Target, a type II toxin-antitoxin system RelE/ParE family toxin from Alphaproteobacteria: MGYRFSEQALNDADALYQSSLDQFGPRAAERYFAFMLNAAQFAADHPLASPERTGSSIPLRVRYFGAHLLVYQTVEGGIVIQRIFHQNQDWFDLL

Starting nanobody (VHH): QVQLVESGGGLVQPGRSLRLSCAASGYSLRFVDAAWYRQAPGKQRELVASITALGSTDYADSVKGRFTISRDNGKNTVYLQMNSLKPEDTAVYYCNVNNNKYWGQGTQVTVSS

The site comprised a target strand (G2 to F5), the helical stretch from E7 to Q18, and a mostly nonpolar helical patch around F33, A34, M36 and L37. Initially, the binder's CDR1 lay against the helices, CDR2 covered target A34 and L37, and CDR3 hydrogen-bonded to the strand's backbone and to E7. Numbering is sequential along each chain, with no antibody scheme applied. All structures and outcomes came from a prediction model, and real binding may differ. Each trial edited the binder and was compared with the baseline, the best design up to that point.

## Trial 1

A53->P and L54->K altered CDR2, where both original residues rested on target L37 and L54 also met target A34. The calculation strongly disfavored the pair. No reliable complex emerged, possibly because lysine brought charge to a nonpolar patch or proline distorted the loop.

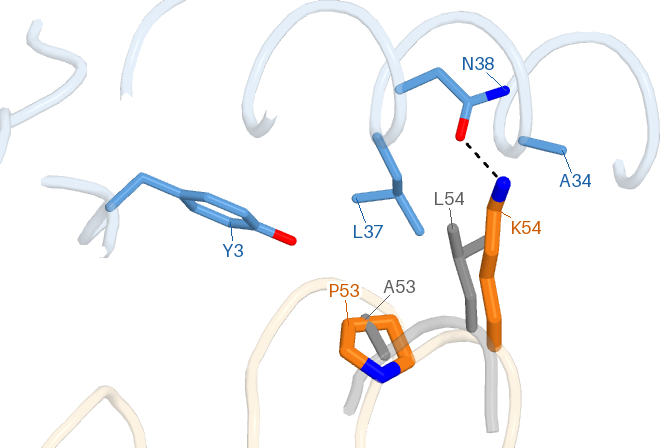
A53->P and L54->K near target Y3, A34, L37 and N38, with old side chains gray, new ones orange and target residues blue. Throughout, dashed lines are the polar contacts of just the one model drawn; the text follows the consensus of the predictions, so the two can differ.

## Trial 2

In CDR1, Y27->S replaced a ring lying on target L10, and S28->P replaced a serine that grazed target D14. Predicted affinity increased, and this design became the baseline. S27 still met L10, P28 packed against D14, and binder K101 gained a hydrogen bond to the target F5 backbone. A smaller residue 27 or a stiffer loop may have improved the fit.

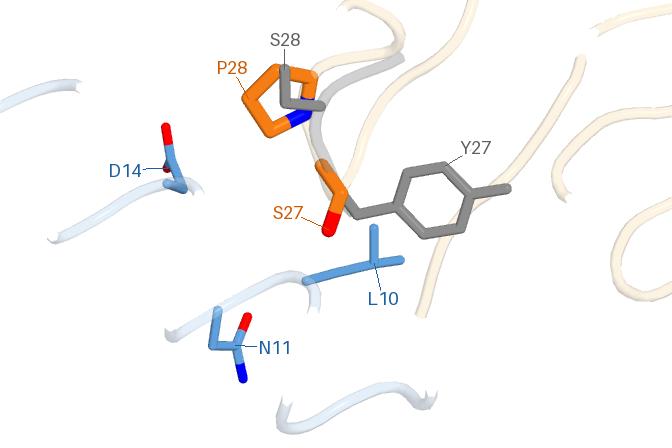
Y27->S and S28->P beside target L10, N11 and D14.

## Trial 3

S27->T and L54->I introduced beta-branched side chains at positions touching target L10 and target A34 and L37, respectively. The design ranked worse. T27 hardly reached L10 and I54 kept only L37, so branching near the backbone may have spoiled packing at either site.

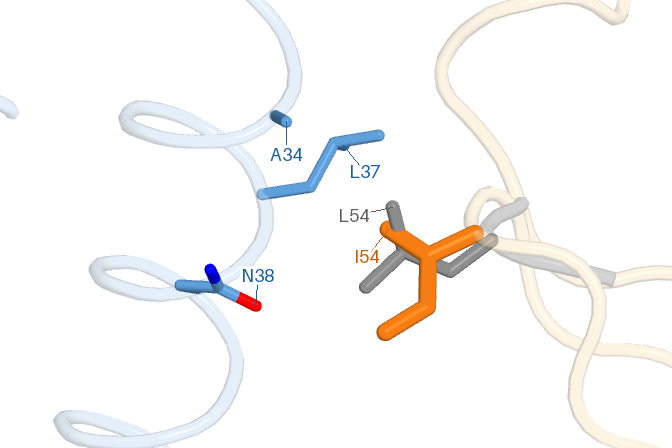
L54->I beside target A34, L37 and N38.

## Trial 4

L54->F enlarged the residue on target A34 and L37, while Y102->F removed the CDR3 hydroxyl bonded to target E7. Predicted affinity was much lower. F54 kept both partners and F102 merely lay against E7, while binder A53 left target L37 and binder K101 lost its backbone bond. The rigid ring at 54 may have displaced the binder, although the edits were not separated.

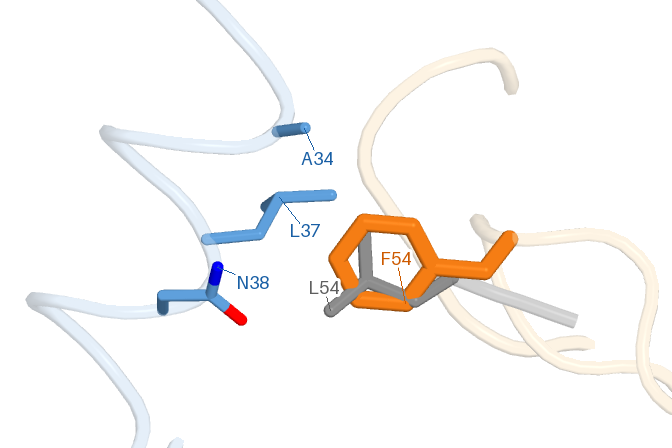
L54->F beside target A34, L37 and N38.

## Trial 5

Y102->W alone replaced the tyrosine hydrogen-bonded to target E7. The ranking was essentially unchanged, and the baseline stayed. W102 packed against target E7 and L10, and binder F31 also reached L10, while binder A53 lost target L37. Either new packing offset the missing bond or that bond contributed little.

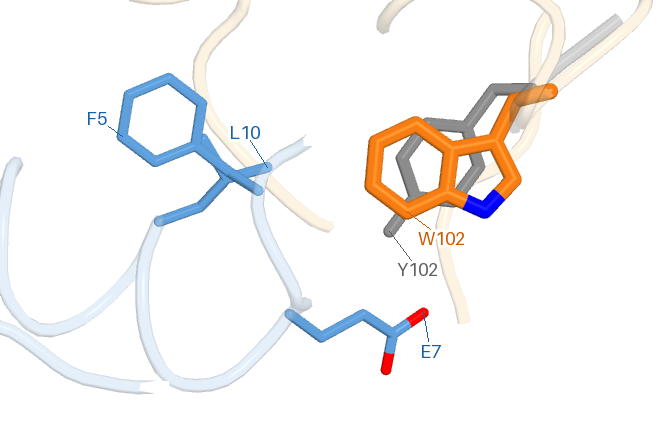
Y102->W with target F5, E7 and L10.

## Trial 6

S27->Y restored tyrosine next to target L10, and A34->M enlarged a binder residue with no consistent target contact. The design ranked far worse. The model could not place it reliably, so contacts offered no explanation, though methionine might have crowded the nanobody's own fold.

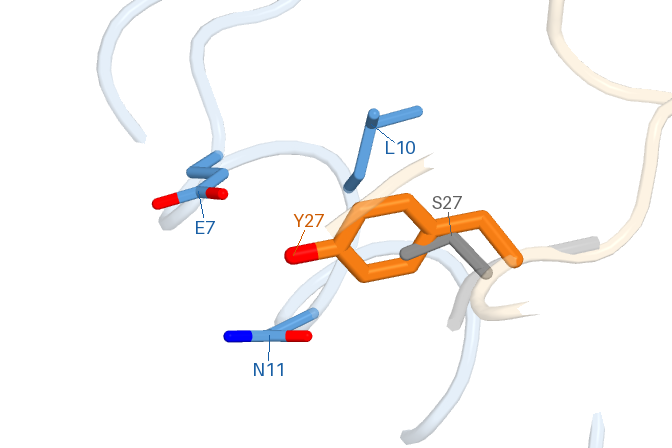
S27->Y near target E7, L10 and N11.

## Trial 7

P28->S removed the proline on target D14, and L54->M changed the side chain covering target A34 and L37. Predicted affinity held about level, leaving the baseline in place. S28 only brushed D14, whereas M54 kept both contacts. Flexible, nonpolar methionine seemed an adequate substitute for leucine, and the proline appeared dispensable.

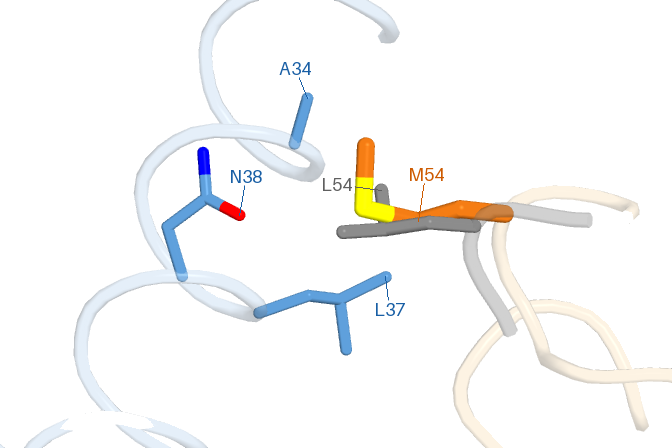
L54->M beside target A34, L37 and N38.

## Trial 8

S27->Y was tested alone, replacing the serine against target L10. The modelled interaction became much weaker. Y27 still touched L10, but binder F31, V32 and K101 all lost their contacts with target F5, suggesting that the ring shifted the binder off the strand. This pointed to tyrosine's removal as the main gain in trial 2.

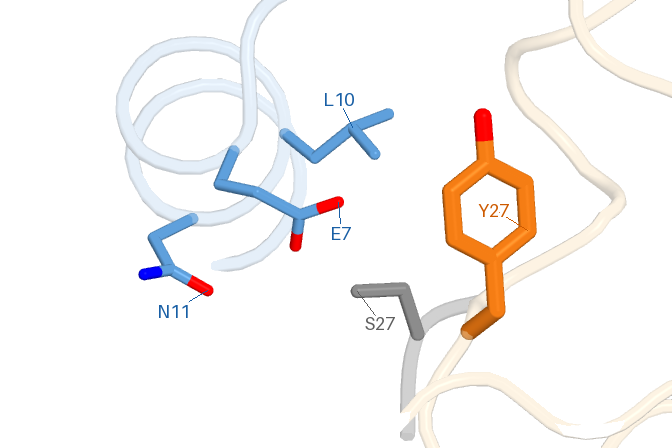
S27->Y with target E7, L10 and N11.

## Trial 9

S27->W put an indole at the contact with target L10, and D33->L replaced a binder aspartate that skimmed target Y3. Predicted affinity decreased. W27 stayed on L10, L33 found no lasting partner, and binder K101 again lost its bond to target F5. That shared loss suggested tryptophan fitted poorly too, though L33 may have contributed.

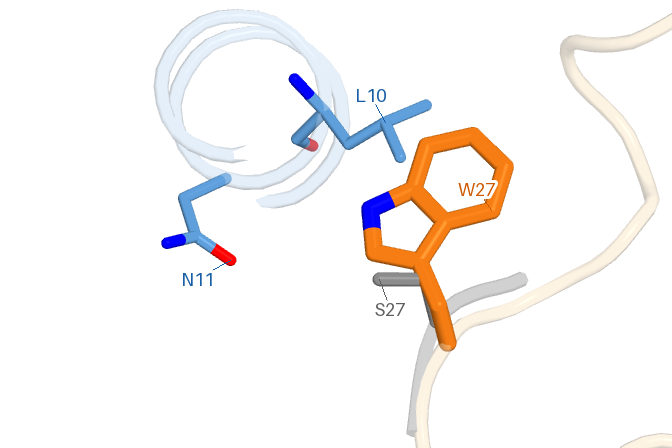
S27->W beside target L10 and N11.

## Trial 10

L54->V shortened the side chain on target A34 and L37, and Y102->H replaced the hydrogen-bond partner of target E7. The calculation disfavored this combination. V54 scarcely reached L37, and H102 made no persistent contact. Valine was probably too short to cover the nonpolar patch.

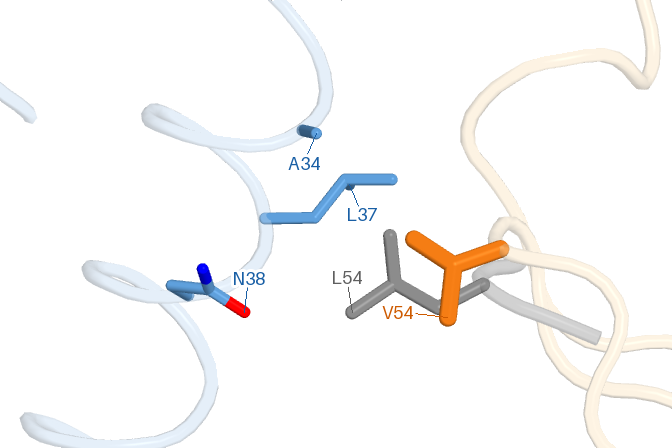
L54->V beside target A34, L37 and N38.

## Trial 11

D33->F alone changed the binder residue at the fringe of target Y3. Predicted affinity was lower. Like leucine before it, phenylalanine made no stable target contact. The contacts explained little, but a nonpolar group left without a partner may have been unfavorable.

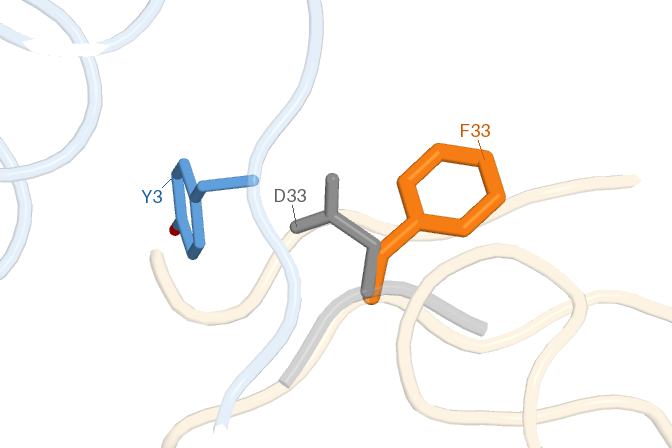
D33->F near target Y3.

## Trial 12

N98->E and N100->D added negative charges to CDR3. N98 had packed against target R4 and F5 and hydrogen-bonded to the F5 backbone, while N100 lightly touched R4. The design ranked far worse, and no dependable binding geometry was found. Despite the nearby arginine, glutamate may have been unsuitable because it cannot donate a hydrogen bond as the asparagine amide can.

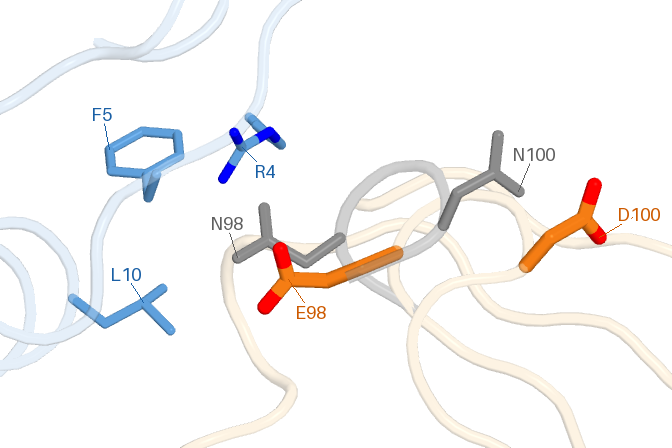
N98->E and N100->D near target R4, F5 and L10.

## Trial 13

F31->P replaced a CDR1 ring that contacted target F5, A13, D14, Y17 and F33. The modelled interaction grew stronger, giving a new baseline. P31 sat against target F5, L10, A13 and F33, binder P28 reached L10, and binder V2 packed on target E7 and bonded to it through its backbone. The compact, nonpolar proline probably allowed closer seating, outweighing the loss of binder R30's salt bridge to target E30 and binder N99's bond to the target Y3 backbone.

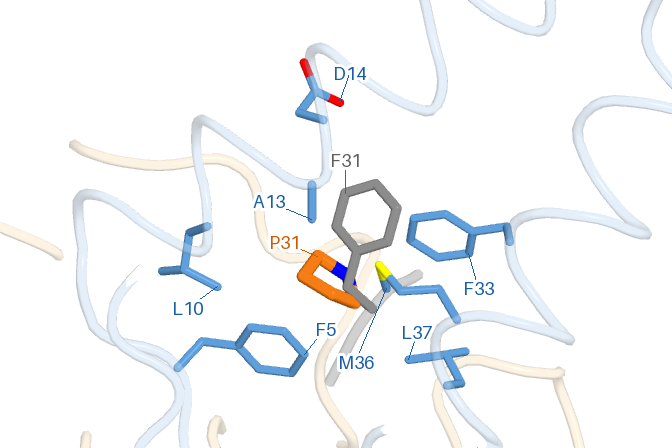
F31->P among target F5, L10, A13, D14, F33, M36 and L37.

## Trial 14

N99->L and K101->D changed CDR3 residues at target R4, which N99 bonded through its backbone and K101 packed against. Predicted affinity decreased. L99 rested on target G2 and R4 without that bond, and D101 formed a salt bridge with R4. Binder A53 and Y102 lost target L37 and E7, respectively. Nonpolar packing may have been a poor exchange for hydrogen bonding along the strand.

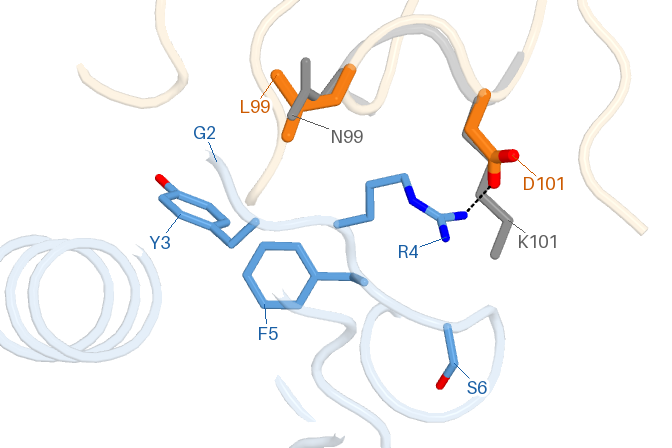
N99->L and K101->D along target G2, Y3, R4, F5 and S6.

## Trial 15

P28->S, at a position now contacting target L10, N11 and D14, was combined with K101->D beside target R4. The design ranked about level with the baseline, which was retained. Both new residues made only glancing contacts, binder V2 left target E7, and binder R30 lost a salt bridge to target D14. Binder N99 regained its bond to the target Y3 backbone, perhaps compensating.

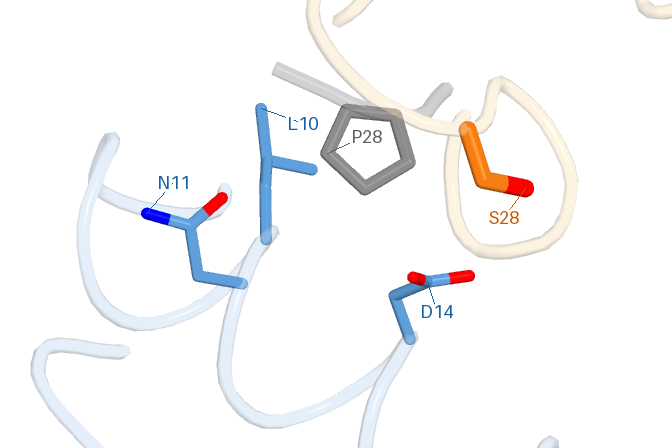
P28->S beside target L10, N11 and D14.

## Trial 16

S27->H and V32->T changed CDR1 residues resting on target L10 and F5, respectively. The calculation favored the pair, and both edits entered the baseline. H27 hydrogen-bonded to target E7 and N11 while packing against E7 and L10. T32 only grazed target F5 and L10, and binder N99 recovered its bond to target Y3. Histidine, smaller than tyrosine or tryptophan and able to donate and accept hydrogen bonds, was the likelier contributor, but it was not tested alone.

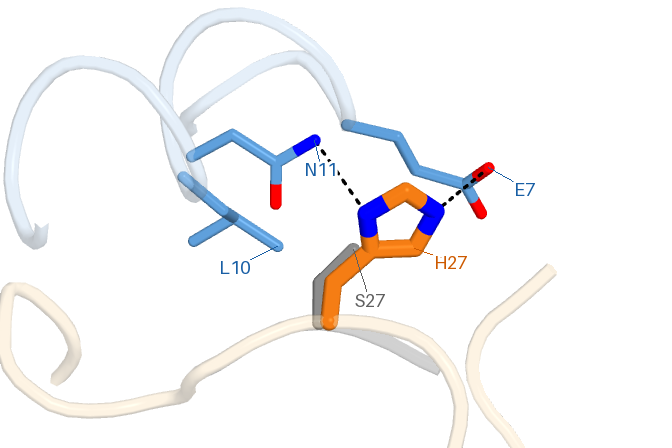
S27->H with target E7, L10 and N11.

## Trial 17

K101->D alone reversed the charge of the residue lying against target R4. Predicted affinity scarcely moved, and the baseline stood. D101 formed a salt bridge with R4, but binder N99 lost its backbone bond to R4 and binder Y102 its bond to target E7. These changes may have cancelled, which made N99->L the more probable liability in trial 14.

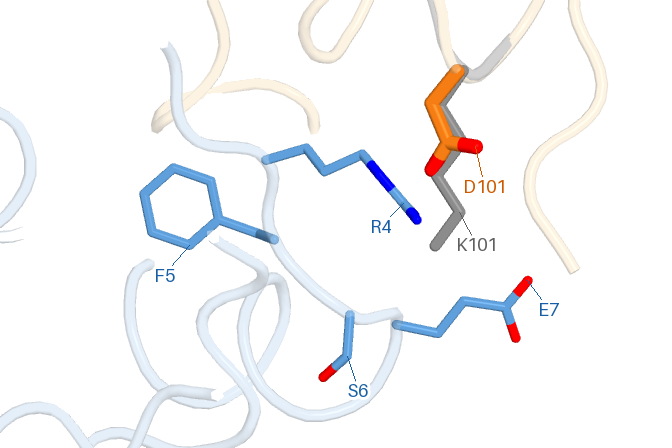
K101->D beside target R4, F5, S6 and E7.

## Trial 18

P28->S and K101->D were repeated on the H27 baseline, where P28 touched target L10, N11 and D14 and K101 touched target R4. The calculation showed no clear preference, so neither edit was kept. The S28 backbone bonded to D14, D101 paired with R4, and binder R30 traded its D14 salt bridge for a hydrogen bond to target Y17. With other small gains and losses, the contacts appeared to rearrange without net benefit.

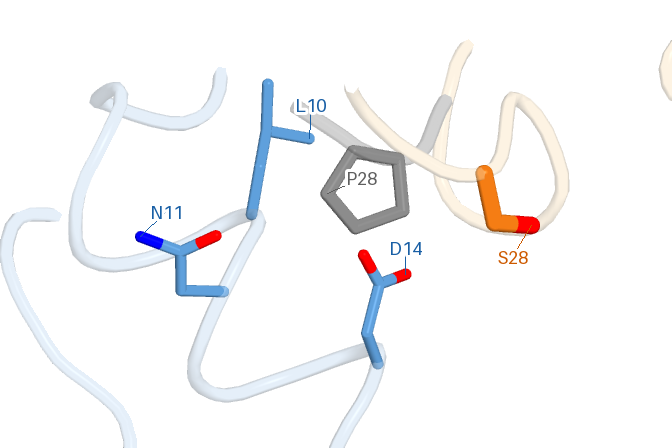
P28->S beside target L10, N11 and D14.

## Trial 19

T32->A trimmed a residue in marginal contact with target F5 and L10, and Y102->G removed the side chain bonded to target E7. Predicted affinity was similar, and the baseline was unchanged. A32 only skimmed L10, G102 had no regular contact, and binder N99 and K101 lost interactions with target R4. Tolerance of glycine suggested that the Y102 bond mattered little, implicating position 54 in trials 4 and 10.

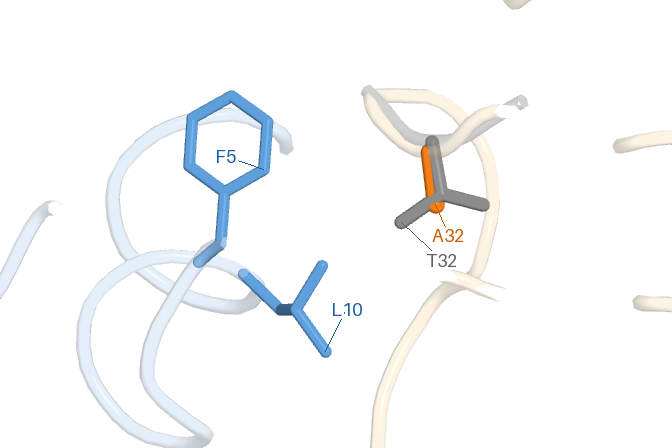
T32->A near target F5 and L10.

## Resulting design and target preferences

The best design overall came from trial 16: QVQLVESGGGLVQPGRSLRLSCAASGHPLRPTDAAWYRQAPGKQRELVASITALGSTDYADSVKGRFTISRDNGKNTVYLQMNSLKPEDTAVYYCNVNNNKYWGQGTQVTVSS

It differed from the start by Y27->H, S28->P, F31->P and V32->T, ranked far better, and had a confidently predicted interface.

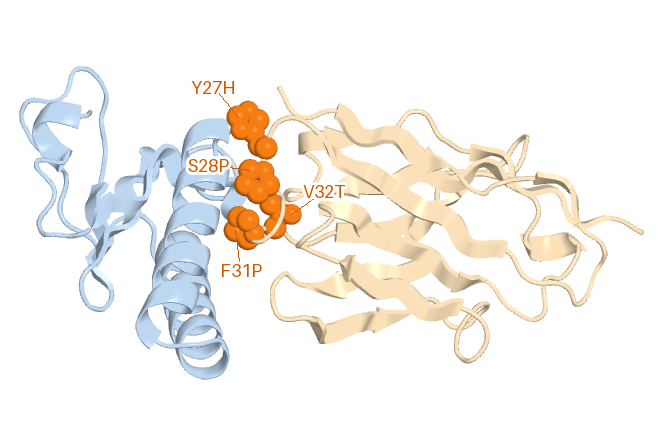
The final complex, with the target pale blue, the binder pale orange and side chains differing from the start as orange spheres.

The predictions favored a compact CDR1, with proline at binder position 31 against target F5, L10 and A13, and a modest polar residue at 27, best represented by histidine reaching target E7 and N11. Binder R30 paired with target D14 and lay against Y17 and F33. Target A34 and L37 were best served by leucine or methionine at binder position 54, and the target strand by binder N98 and N99, hydrogen-bonded to its backbone. Binder positions 28, 32, 101 and 102 were comparatively tolerant, and a salt bridge from 101 to target R4 brought no predicted gain.

The calculation disfavored tyrosine at binder position 27 and phenylalanine at 33. Judging from paired edits only, it also argued against tryptophan at 27, charged, beta-branched or aromatic residues at 54, leucine at 99, and acidic residues at 98 and 100 together.